Client: The target is the HTH-type transcriptional regulator Xre from Moorella.

Target sequence: MVNFMRNEKMYQLRRERGLTQKKVAMAVGITQSAYAMIERGRRYPRKDTMKKLADFFGLTVDELFFDEN

Starting nanobody: EVQLLESGGGLVQPGGSLRLSCAASGFHFSAYGMSWVRQAPGKGPEWVSGIRYFSGKAYYADSVKGRFTISRDNSKNTLYLQMNSLRAEDTAVYYCARVETYGELGSVDPKYRGQGTLVTVSS

The predicted pose of the binder on its target:
Amino acid sequence: MVNFMRNEKMYQLRRERGLTQKKVAMAVGITQSAYAMIERGRRYPRKDTMKKLADFFGLTVDELFFDEN
Amino acid sequence: EVQLLESGGGLVQPGGSLRLSCAASGFHFSAYGMSWVRQAPGKGPEWVSGIRYFSGKAYYADSVKGRFTISRDNSKNTLYLQMNSLRAEDTAVYYCARVETYGELGSVDPKYRGQGTLVTVSS
């Protein structure tokens, strides 16, 4: 993983929905620290985790992880 | 708390038009997909239409395609359903709903919906 920048879309969506990192992590079945690293851009999620996060935020995987906004 | 309030229902003749509105509050409206679900007397709920927040893409049940248009105005926190060429079978209580996940855009059992507005299509 060479991405050191925060996933801004995921960060903004979580904040806009009034959710903690812990609540998102619980909803998709990962640890809070794993979610935090993914949100920070320090950890690239596995395919199944990508799908769960995208679904949770009402997006496709491409929209959450691959499209510029 | 999440609040959804539908309005615009009423009595209309076949072939007529109505525009439903849904005022949303208590959540960040522009961060969620929205949908319309209806329930006719004596029948189960039927998904009518949904609209995504990110892309703005709209989806319709086959029974309403070409006649109904879903839209949203994020600046007014309002969801709309324009209903044209109304038929007797469109008679139902129409519910505005917040879509929680991508997979639930077409759900007939939304977590948050309003109290509904009655549309009666009759001669």

Consultant: All structures and binding effects here are model predictions, not measurements.

Client: Numbering each chain sequentially, the first mutant is E100I, in the nanobody's CDR3. E100 only grazes the target's R17 and F56. What happens?

Consultant: Predicted affinity decreases sharply, and the model finds no reliable binding mode. Such light contact hardly explains that, though the negative charge may matter near R17.

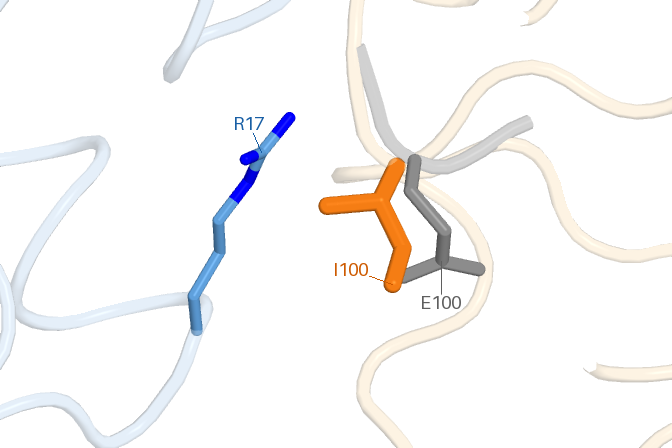
E100I beside target R17, with the old side chain gray, the new one orange and target residues blue. The close-ups each come from a single predicted structure, whose polar contacts are dashed; only those that persist from model to model count as bonds in the text.

Client: What about H28D in CDR1, where the histidine rests against target E16?

Consultant: That mutant is far less likely to bind, by the model, which cannot place it with confidence. Aspartate would put a negative charge beside E16, so repulsion is plausible.

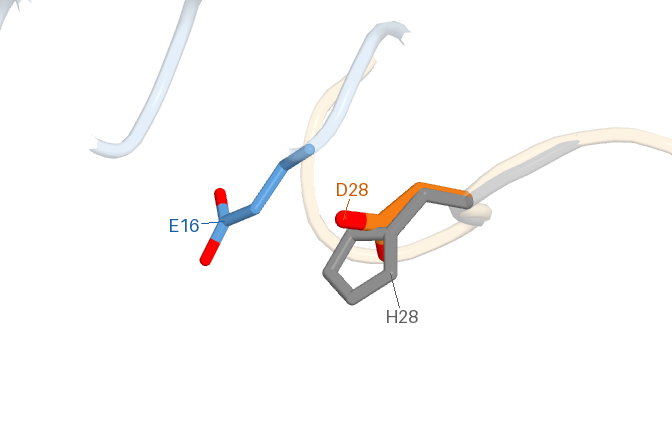
H28D near target E16, overlaid on the incumbent's pose.

Client: F54, in CDR2, contacts target K9, L59, E63 and N69. How does F54Y fare?

Consultant: It is predicted to improve binding and becomes the incumbent. The ring still meets K9, L59 and E63, and the tyrosine hydrogen-bonds to target K9 and D67. Its hydroxyl probably suits these charged surroundings. Elsewhere, binder Y102 gains a backbone hydrogen bond to target D55.

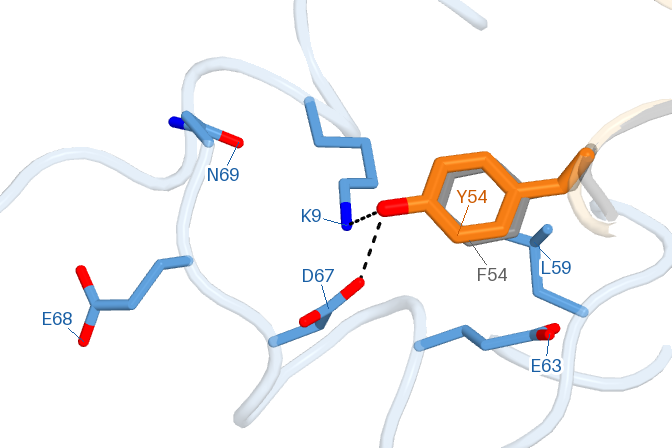
F54Y among target K9, L59, E63, D67 and N69.

Client: And Y54A, replacing that tyrosine and its bonds to K9 and D67?

Consultant: The calculation strongly disfavors it, and no convincing complex emerges. Alanine is probably too short to cover L59 or reach the polar partners, so Y54 stays.

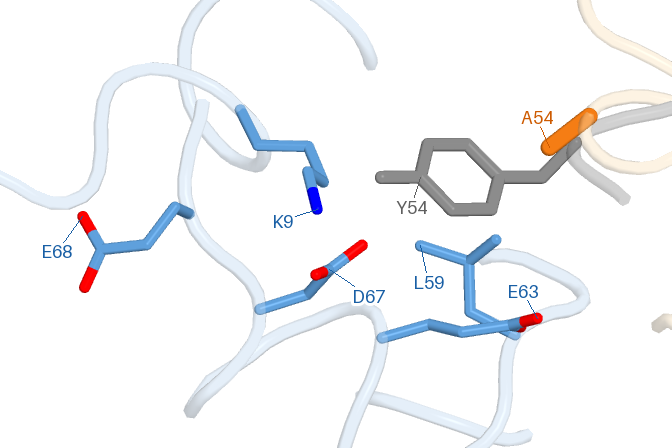
Y54A near target K9, L59, E63 and D67, overlaid on the incumbent's pose.

Client: In CDR3, T101 lies against target D55. What does T101I do?

Consultant: It is predicted to diminish binding greatly, leaving the nanobody's placement uncertain. A small polar side chain may suit the acidic D55 better than a pure hydrocarbon does.

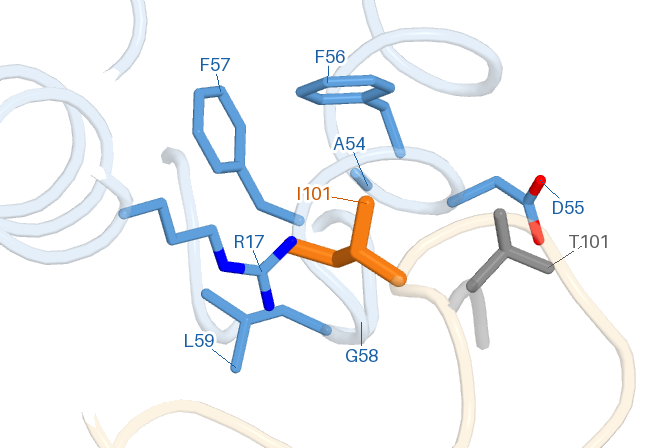
T101I near target D55 and F56, overlaid on the incumbent's pose.

Client: E100F puts a ring where the binder's glutamate brushes target R17 and F56. The result?

Consultant: Predicted affinity decreases, and the incumbent stands. Phenylalanine leans on both residues and makes a backbone hydrogen bond to R17, but binder Y102 loses its recently gained bond to D55. That loss, or the missing charge, may outweigh the added contact.

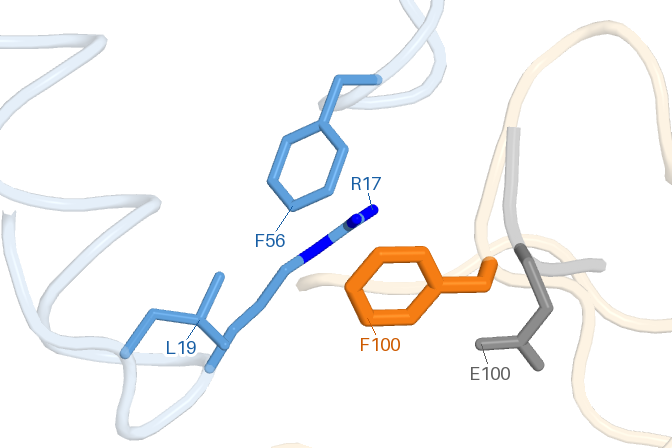
E100F with target R17, L19 and F56.

Client: A31, in CDR1, hydrogen-bonds to target R17 through its backbone. What about A31L?

Consultant: It is predicted to impair binding severely, with no dependable pose. Leucine has the same backbone, but its bulk may keep the loop from approaching R17.

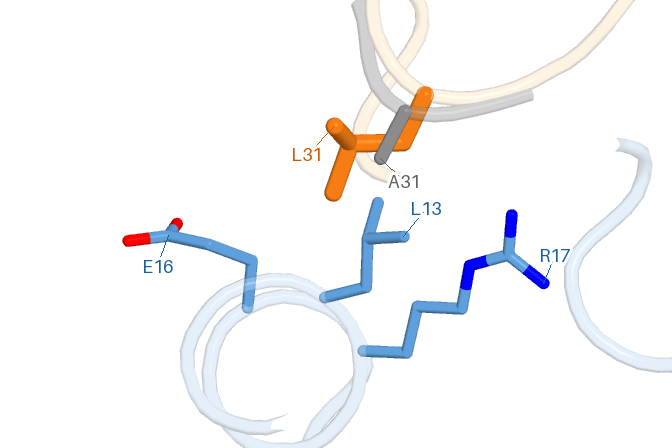
A31L with target L13, E16 and R17.

Client: Back at binder E100, with its faint contact to R17 and F56, how does E100V do?

Consultant: By the model, it is much less likely to bind, and its position is unresolved. All three hydrophobic replacements lose ground, which suggests the charge is useful. Valine and isoleucine fare worst, perhaps because branching next to the backbone distorts the loop.

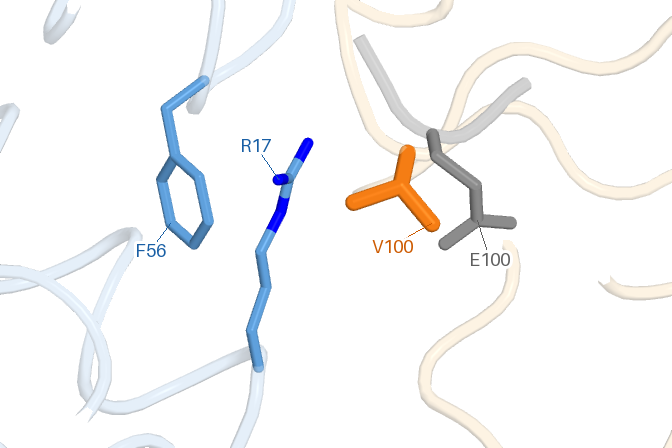
E100V with target R17 and F56.

Client: Binder Y102 bonds to target D55 through its backbone and lies across D55, G58, L59 and T60. What follows from Y102S?

Consultant: Predicted affinity decreases steeply, and no trustworthy complex forms. Serine could offer the same backbone bonds, so lost side-chain packing is the likelier cause.

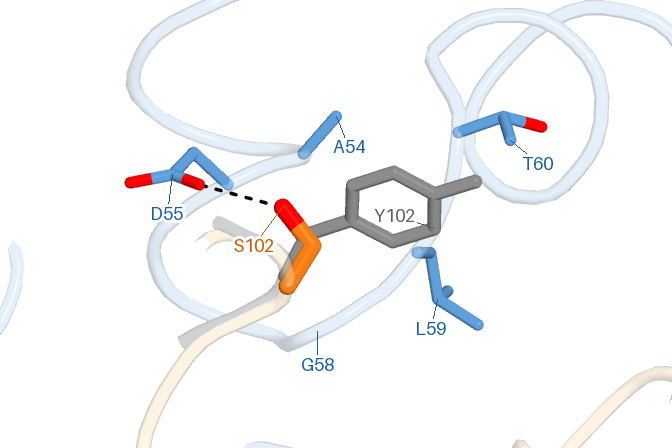
Y102S with target D55, G58, L59 and T60.

Client: In CDR2, Y53 touches target L13, G58 and L59 and hydrogen-bonds to the backbone of F57. How is Y53W judged?

Consultant: It is heavily disfavored by the calculation, which settles on no clear arrangement. Tryptophan lacks the hydroxyl and may be too large for this spot.

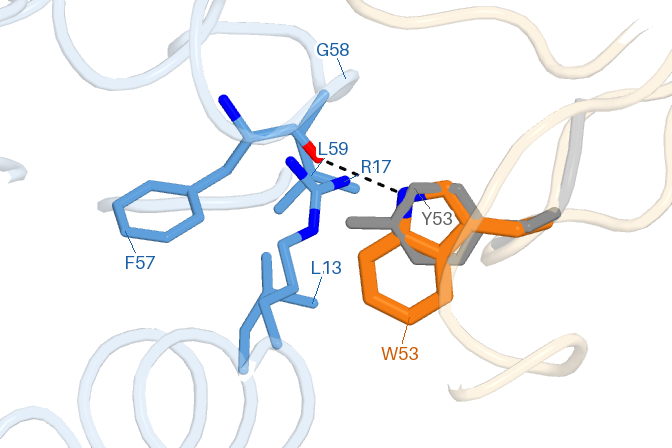
Y53W with target L13, F57, G58 and L59.

Client: And Y53L, putting something smaller against those same residues?

Consultant: That is also predicted to diminish binding greatly, again without a credible pose. With larger and smaller replacements both losing, the site seems to need tyrosine's shape, its bond to F57, or both.

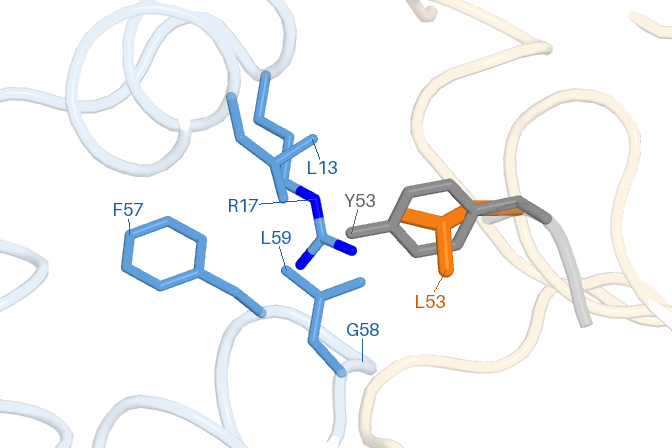
Y53L with target L13, F57, G58 and L59.

Client: T101V swaps a hydroxyl for a methyl where the binder meets target D55. What is the effect?

Consultant: The mutant is far less likely to bind, by the model, and cannot be positioned reliably. Valine is nearly threonine's size, so together with T101I this points to the hydroxyl, although T101 shows no hydrogen bond to the target.

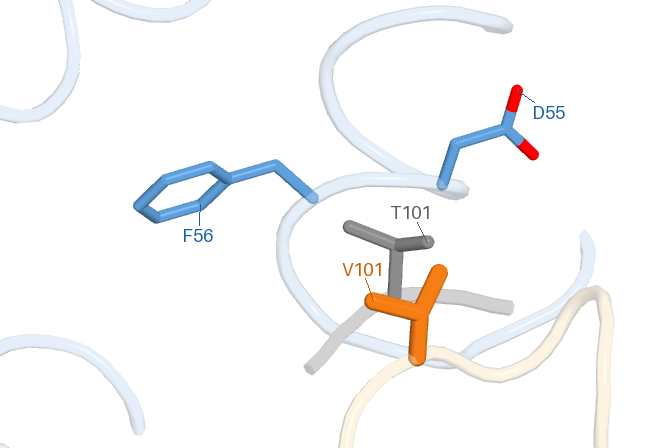
T101V with target D55 and F56.

Client: What about Y102G, at the binder tyrosine covering target D55 and G58 through T60?

Consultant: It is predicted to impair binding drastically, and no well-defined interface remains. As with serine, that surface probably goes uncovered, and glycine may also loosen CDR3.

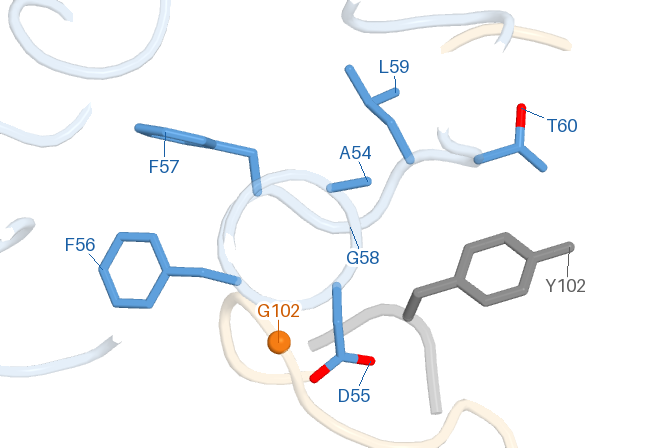
Y102G near target D55, G58, L59 and T60, overlaid on the incumbent's pose.

Client: Y32, in CDR1, sits against target R17. How does Y32E fare?

Consultant: Predicted affinity decreases by a wide margin, with the complex left uncertain. Glutamate could in principle pair with arginine, but a flat ring for R17 to lie against may matter more.

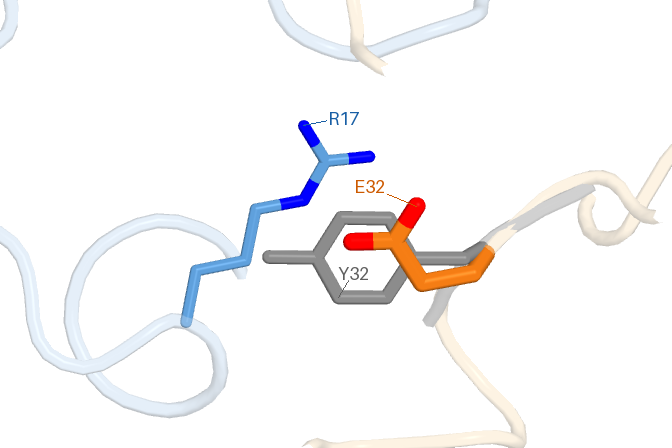
Y32E near target R17, overlaid on the incumbent's pose.

Client: And Y32Q, a neutral replacement for the same ring beside R17?

Consultant: The calculation strongly disfavors it too and yields no firm placement. Charged and neutral replacements both suffer, which implicates the loss of the ring.

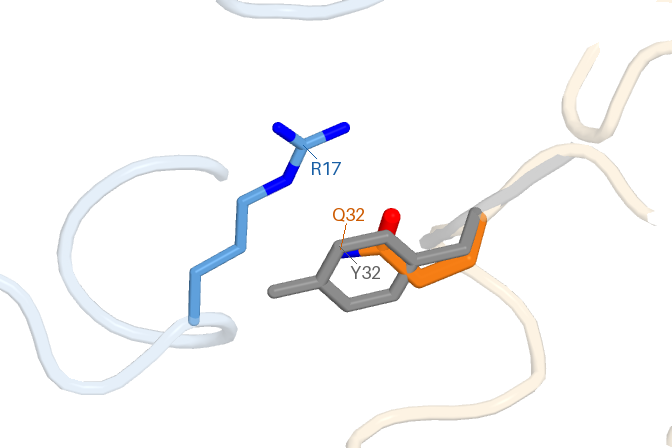
Y32Q near target R17, overlaid on the incumbent's pose.

Client: Y102L puts an aliphatic side chain where the binder's tyrosine meets D55, G58, L59 and T60. What happens?

Consultant: It is predicted to boost binding, making F54Y/Y102L the incumbent. Leucine keeps those contacts and the backbone bonds to D55. Set beside serine and glycine, it suggests that hydrophobic bulk matters here and a ring is optional. The contacts do not explain its edge over tyrosine.

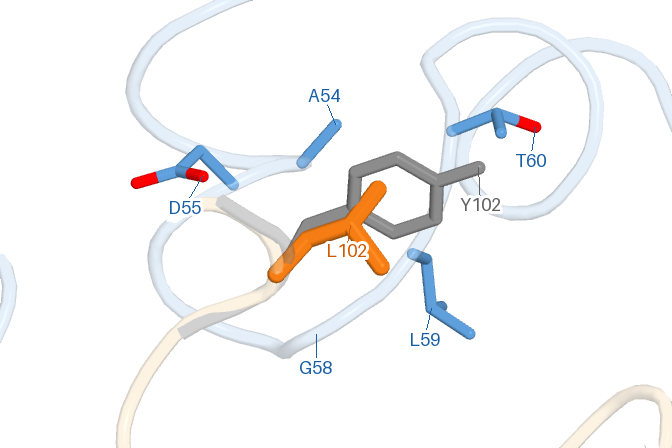
Y102L with target D55, G58, L59 and T60.

Client: G103, in CDR3, makes a backbone hydrogen bond to target D55. What does G103S do?

Consultant: Predicted affinity increases, and the mutation is kept. Serine retains the backbone bond and adds a side-chain hydrogen bond to D55. That probably outweighs a loss elsewhere, the bond from binder Y54 to target D67.

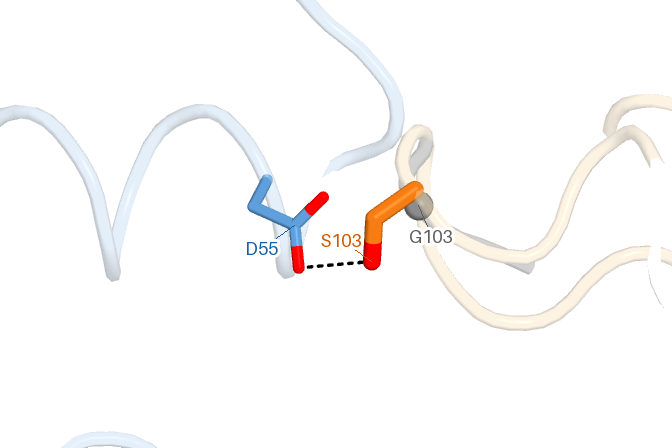
G103S with target D55.

Client: Which design comes out best overall?

Consultant: F54Y/Y102L/G103S, which the calculation favors far above the start and models with a confident interface.

Its sequence: EVQLLESGGGLVQPGGSLRLSCAASGFHFSAYGMSWVRQAPGKGPEWVSGIRYYSGKAYYADSVKGRFTISRDNSKNTLYLQMNSLRAEDTAVYYCARVETLSELGSVDPKYRGQGTLVTVSS

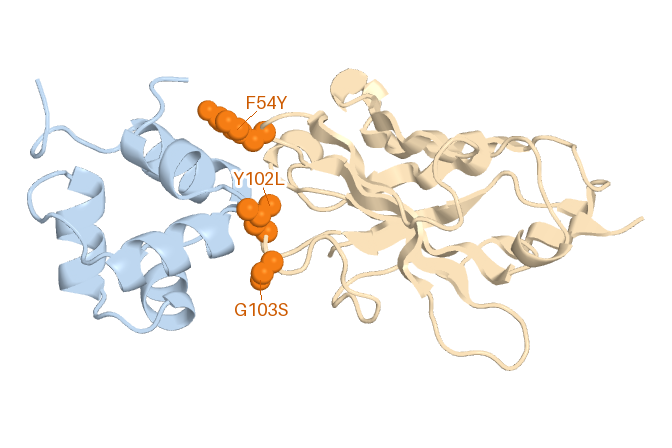
The final complex, with the target pale blue, the binder pale orange and the side chains of F54Y/Y102L/G103S as orange spheres.

Client: So what does this target want from a binder?

Consultant: The predictions favor hydrogen bonds around target D55 combined with cover over the adjoining G58, L59 and T60. In CDR3, that means threonine at 101, a substantial hydrophobic side chain such as leucine at 102, and serine at 103, with the backbones of 102 and 103 also holding D55.

In CDR2, they favor tyrosine at 53, reaching the target's F57 backbone, and at 54, bonding to target K9. Binder R52 forms a salt bridge with target E63 and bonds to the G58 backbone, though no mutant tests it. Facing target E16 and R17, the preferred binder residues are H28, a small A31, an aromatic Y32 and, despite its light contact, E100.

The predictions argue against aspartate at 28, bulk at 31, hydrophobic replacements at 100 or 101, tryptophan or leucine at 53, removing the ring at 32 or 54, and very small residues at 102.